Nanobody mutations against a carboxymuconolactone decarboxylase-like domain-containing protein

The target, a carboxymuconolactone decarboxylase-like domain-containing protein: MNCQDIEKIGKIQSDRKTANEFYSKNSEVYRSFVSMERKTYSNGELEKRYKEMIAIGISIIINCESCLEWHIKEALRSGASEKQIIEAIEVGIEMGGGPATVSARFAMKVLKYYQQKA

The starting nanobody, numbered sequentially along its chain: EVQLVESGGRLVRTGGSLRLSCAASGRTDDDFFMGWFRQAPGKEREVVAAILWSSGVTWHADFVKGRFTISRDNAKNTVYLQMNSLKPEDTAVYYCAANEYATLKPSKYDYWGQGTQVTVSS

All structures and binding effects here are computed rather than measured, and may be mistaken.

Round 1. In the nanobody, CDR2 Ser55 touches target Tyr114, CDR3 Tyr101 lies against target Gly10, Gln13 and Ser14, and CDR3 Ala102 touches target Tyr113 while its backbone hydrogen-bonds to Gln13. What do S55D, Y101V and A102V do together?

Prediction: The variant comes out far behind the starting design, which remains the template. No reliable complex emerges, and the loss cannot be assigned to any one mutation.

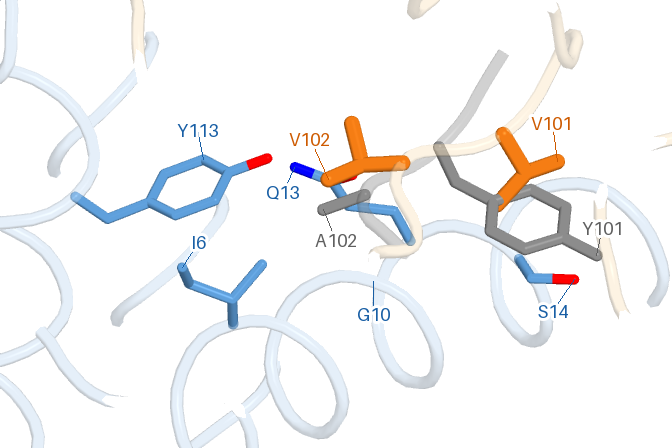
A102V and Y101V near target Ile6, Gly10, Gln13, Ser14 and Tyr113, with old side chains gray, new ones orange and target residues blue. Throughout, dashed lines are the polar contacts of just the one model drawn; a bond that most other predictions lack is treated as absent in the text.

Round 2. Glu100 in CDR3 forms a salt bridge with target Lys17. How does E100S fare?

Prediction: Predicted binding is greatly reduced, and the nanobody's placement becomes uncertain. Short, neutral serine probably cannot replace an acid beside this lysine.

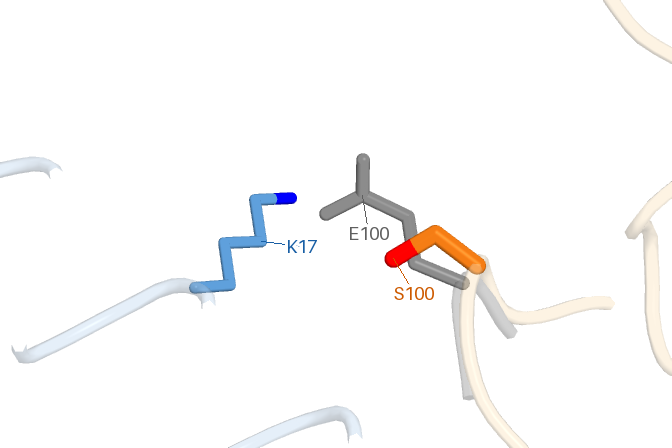
E100S beside target Lys17.

Round 3. The nanobody's Tyr101 covers Gly10, Gln13 and Ser14 on a target helix. What follows from Y101N?

Prediction: The predicted effect is strongly negative. There is no dependable structure to inspect, but the smaller, polar asparagine likely covers this helix face poorly.

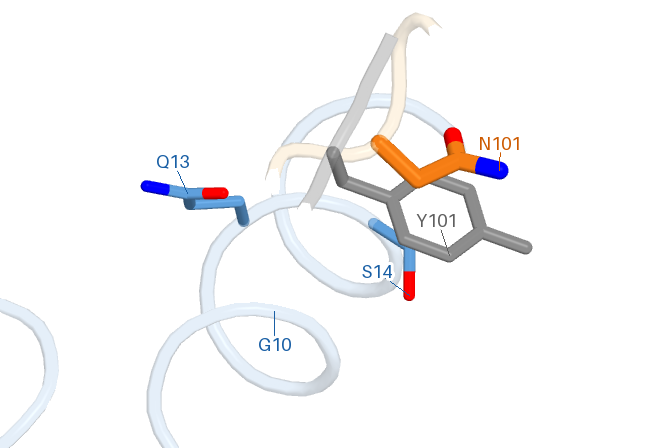
Y101N laid onto the template's pose, near target Gly10, Gln13 and Ser14.

Round 4. Thr103 in CDR3 hydrogen-bonds to target Glu7. What happens with T103D?

Prediction: This variant falls far behind in the prediction, with no settled binding position. Aspartate lacks threonine's hydrogen-bond-donating hydroxyl and probably repels the glutamate as well.

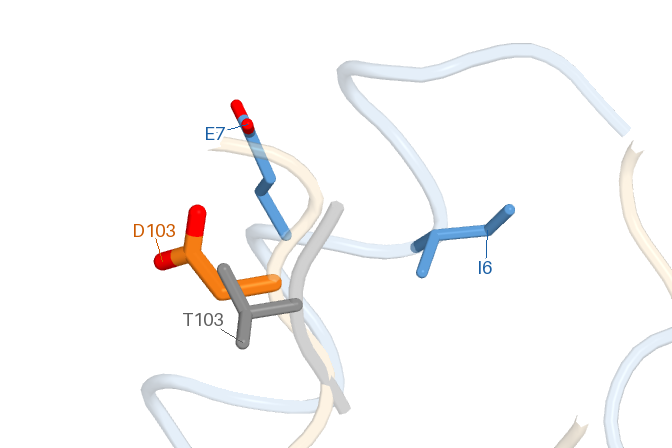
T103D near target Ile6 and Glu7.

Round 5. Ser54 in CDR2 makes no consistent contact with the target. What does S54W do?

Prediction: Predicted binding is improved, and the variant becomes the template. Trp54 rests against target Leu76, Arg77 and Tyr114, suggesting that its broad ring buries surface that serine cannot reach. New salt bridges from CDR1 may also help: Asp30 pairs with target Arg77, and Asp31 with target Lys73 and Arg77.

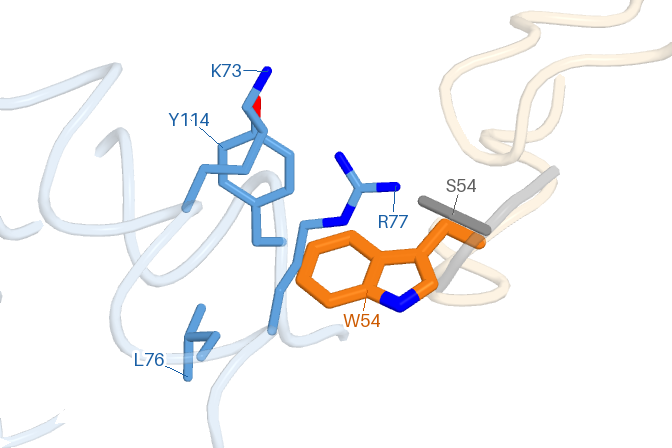
S54W among target Lys73, Leu76, Arg77 and Tyr114.

Round 6. Phe33 in CDR1 leans on target Ile6. How does F33A compare with the template?

Prediction: It comes out far behind in the prediction and cannot be placed reliably. Removing the ring probably leaves a gap in the hydrophobic contact with the isoleucine.

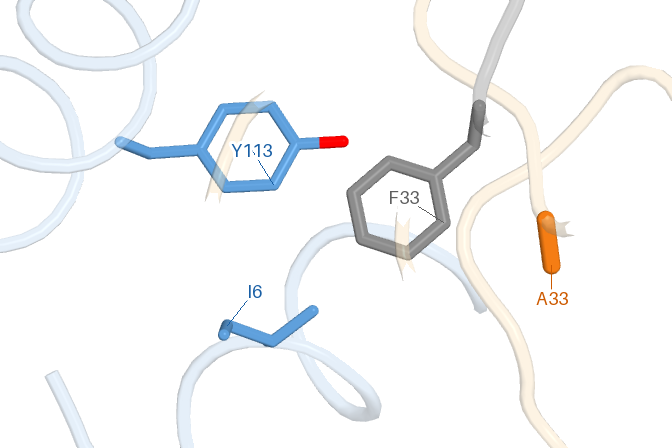
F33A near target Ile6 and Tyr113.

Round 7. In the current template, Tyr101 touches target Gln13, Ser14 and Lys17, and hydrogen-bonds to that lysine. What is the effect of Y101I?

Prediction: Predicted binding is essentially unchanged, and the template keeps tyrosine. Ile101 lies against target Gly10, Gln13 and Ser14 without the hydrogen bond. Set beside the asparagine result on the earlier template, this suggests that nonpolar bulk matters more here than an aromatic ring or a hydroxyl.

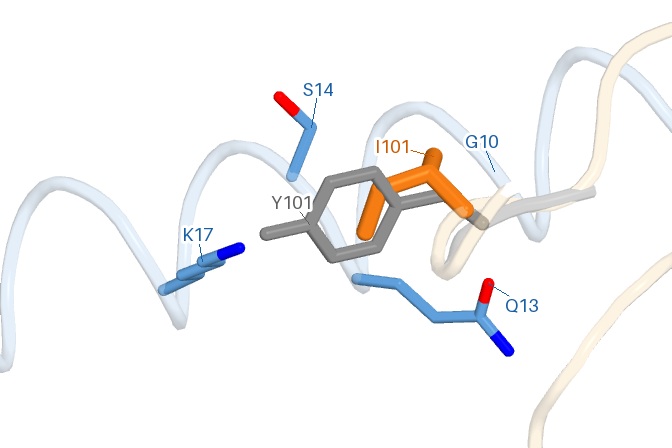
Y101I beside target Gly10, Gln13, Ser14 and Lys17.

Round 8. Trp59 in CDR2 sits against target Cys3 and Ile6. Where does W59M leave the design?

Prediction: The mutation has a large negative predicted effect and yields no trustworthy complex. Methionine is also hydrophobic, so the breadth and rigidity of the tryptophan ring may be what this patch needs.

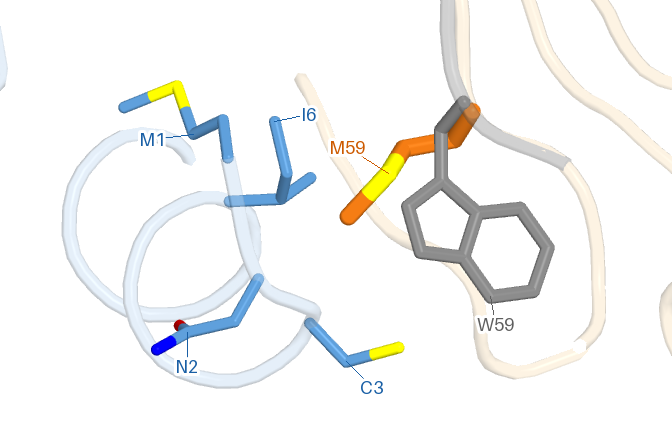
W59M near target Met1, Asn2, Cys3 and Ile6.

Round 9. The nanobody's Ser55 touches target Tyr114. What does S55H bring?

Prediction: Predicted binding is sharply reduced, and the new contacts cannot be established. A histidine ring may be too large for the space between CDR2 and the target tyrosine.

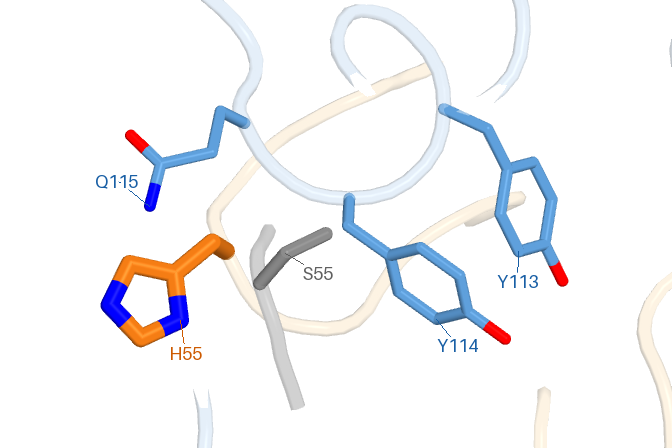
S55H laid onto the template's pose, near target Tyr113, Tyr114 and Gln115.

Round 10. The nanobody's Ala102 meets target Tyr113, and its backbone hydrogen-bonds to target Gln13. How does A102L fare?

Prediction: The variant lands far behind in the prediction, without a clear docking position. Leucine probably crowds a tight site, which could push the backbone away from its hydrogen-bond partner.

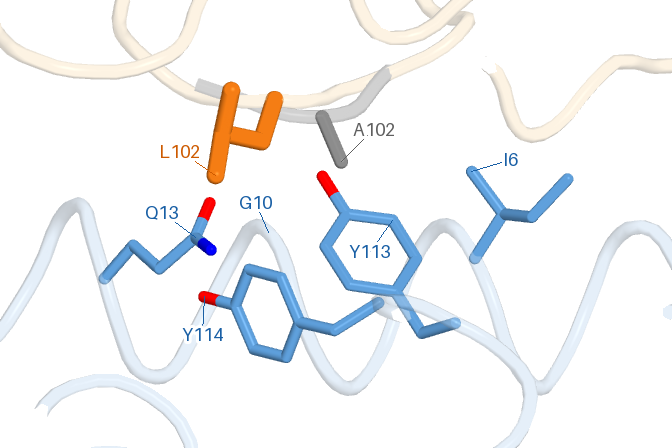
A102L laid onto the template's pose, among target Ile6, Gly10, Gln13, Tyr113 and Tyr114.

Round 11. The ring of nanobody Phe33 contacts target Ile6. What happens with F33S?

Prediction: The predicted effect is strongly negative, leaving the bound arrangement uncertain. Serine and alanine differ in polarity but fare alike, which points to the missing ring as the likely cause.

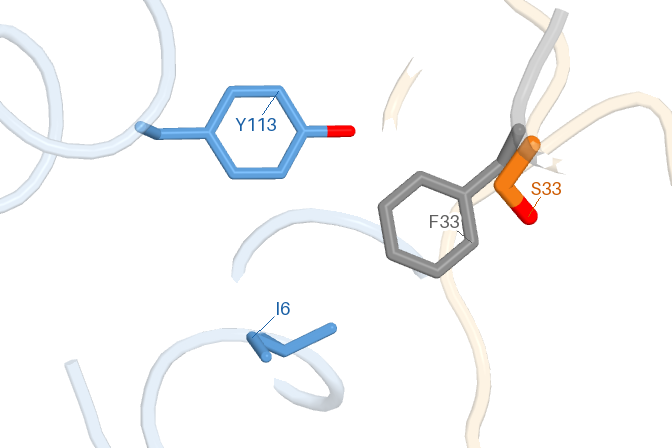
F33S near target Ile6 and Tyr113.

Round 12. On the nanobody, Asp31 forms salt bridges with target Lys73 and Arg77, Glu100 pairs with target Lys17, and Thr103 hydrogen-bonds to target Glu7. What do D31G, E100L and T103S do together?

Prediction: Predicted binding is greatly reduced, with no credible complex. Losing acids that face positive target residues is a plausible cause, consistent with E100S, but none of these mutations is tested alone.

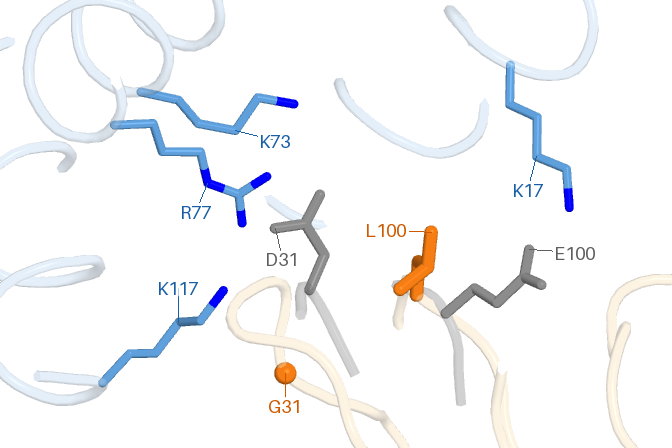
D31G and E100L with target Lys17, Lys73, Arg77 and Lys117.

Round 13. Val57 in CDR2 touches target Tyr113, Gln115 and Gln116. What is the effect of V57F?

Prediction: The variant comes out far ahead in the prediction and becomes the template, carrying Trp54 with it. Phe57 keeps the contact with target Tyr113 and trades the glutamines for target Met1 and Ile6. Its larger ring appears to fill a hydrophobic patch formed by both ends of the target chain. Elsewhere, nanobody Phe33 gains contact with target Tyr113, while nanobody Asp30 loses its salt bridge to target Arg77.

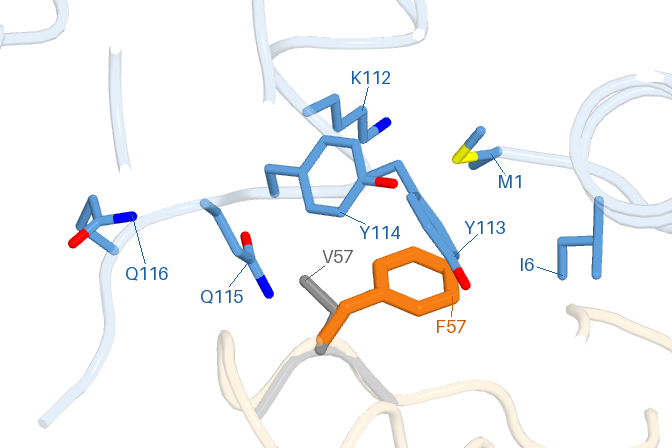
V57F among target Met1, Ile6, Tyr113, Gln115 and Gln116.

Round 14. In this template, Asp31 pairs with target Arg77, Phe57 touches target Met1, Ile6 and Tyr113, and Tyr101 covers target Gly10, Gln13 and Ser14. What follows from D31T, F57S and Y101R?

Prediction: Together they have a large negative predicted effect, and no binding position is well supported. The lost acid, the lost ring at position 57 and a new positive charge near target Lys17 could each contribute, but their shares cannot be separated.

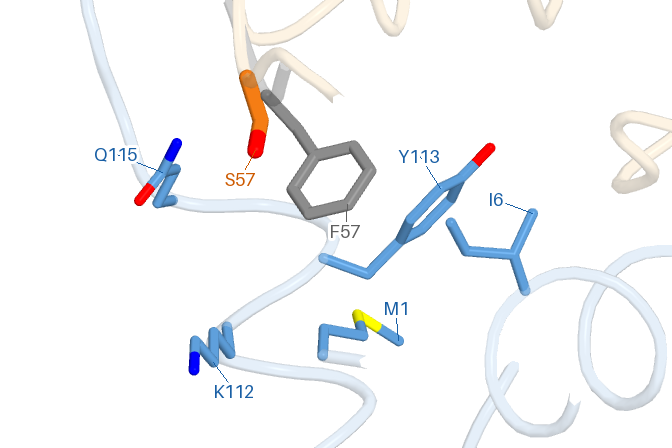
F57S laid onto the template's pose, near target Met1, Ile6 and Tyr113.

Round 15. Thr28 and Met34 in CDR1 have no lasting target contact, while Glu100 in CDR3 forms a salt bridge with target Lys17. How do T28I, M34F and E100D fare together?

Prediction: Predicted binding is improved, and all three mutations enter the template. Ile28 and Phe34 still make no consistent target contact. Asp100 rests against target Lys17, which now forms a salt bridge with nanobody Asp31. A shift in the loops is possible, but the contacts do not clearly explain the gain or single out a mutation.

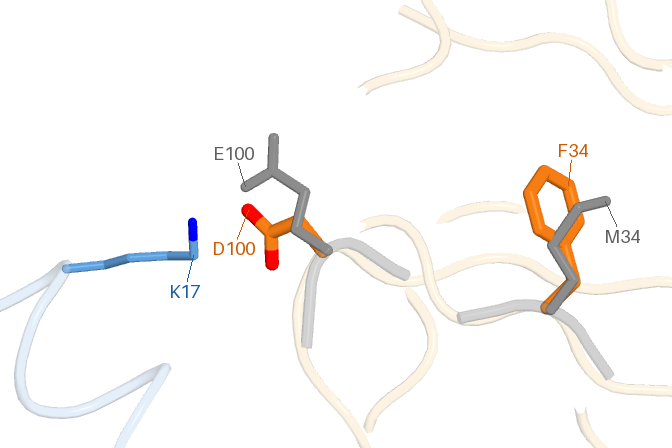
E100D and M34F, shown with target Lys17.

Round 16. Nanobody Ala102 still touches target Tyr113 and makes its backbone hydrogen bond to target Gln13. What does A102Y do?

Prediction: The variant comes out far behind in the prediction, with no reliable placement, so the template keeps alanine. As with leucine, the likely problem is too much bulk in a tight space.

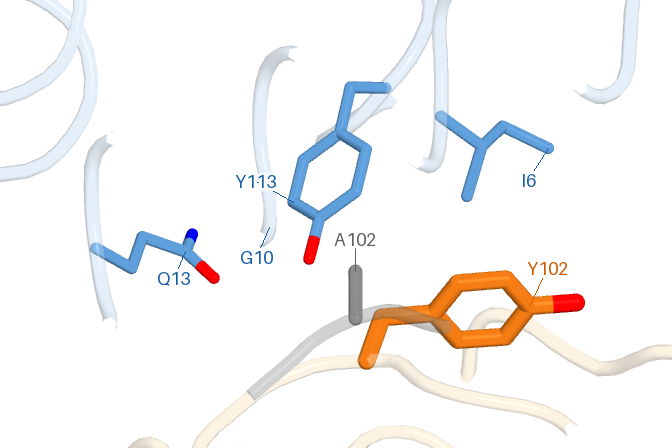
A102Y among target Ile6, Gly10, Gln13 and Tyr113.

The best design overall is the template from round 15. It carries T28I, M34F, S54W, V57F and E100D, has a confidently modelled interface, and comes out far ahead of the start in the prediction.

Its sequence: EVQLVESGGRLVRTGGSLRLSCAASGRIDDDFFFGWFRQAPGKEREVVAAILWWSGFTWHADFVKGRFTISRDNAKNTVYLQMNSLKPEDTAVYYCAANDYATLKPSKYDYWGQGTQVTVSS

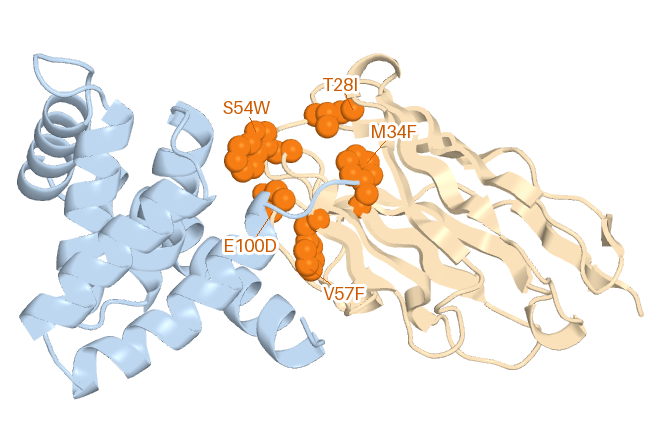
The whole final complex, with the target pale blue, the nanobody pale orange and side chains that differ from the start as orange spheres.

Against this target, the predictions favor large aromatic side chains at nanobody positions 33, 54, 57 and 59. Phe33, Phe57 and Trp59 together cover target Met1, Cys3, Ile6 and Tyr113, while Trp54 reaches target Leu76, Arg77 and Tyr114. Nanobody Leu52 and Leu104 add hydrophobic contact, though neither is varied. Position 101 appears to need nonpolar bulk against the target helix, from either tyrosine or isoleucine.

The predictions also favor keeping acids at nanobody positions 30, 31 and 100, facing target Lys17, Lys73 and Arg77, although only position 100 is tested alone. Threonine at nanobody position 103 supplies a hydrogen bond to target Glu7, and small side chains suit positions 55 and 102. The changes to avoid are shrinking the aromatics at 33 and 59, adding bulk at 55 or 102, putting a small polar residue at 101, removing the acid at 100, and placing a negative charge opposite target Glu7.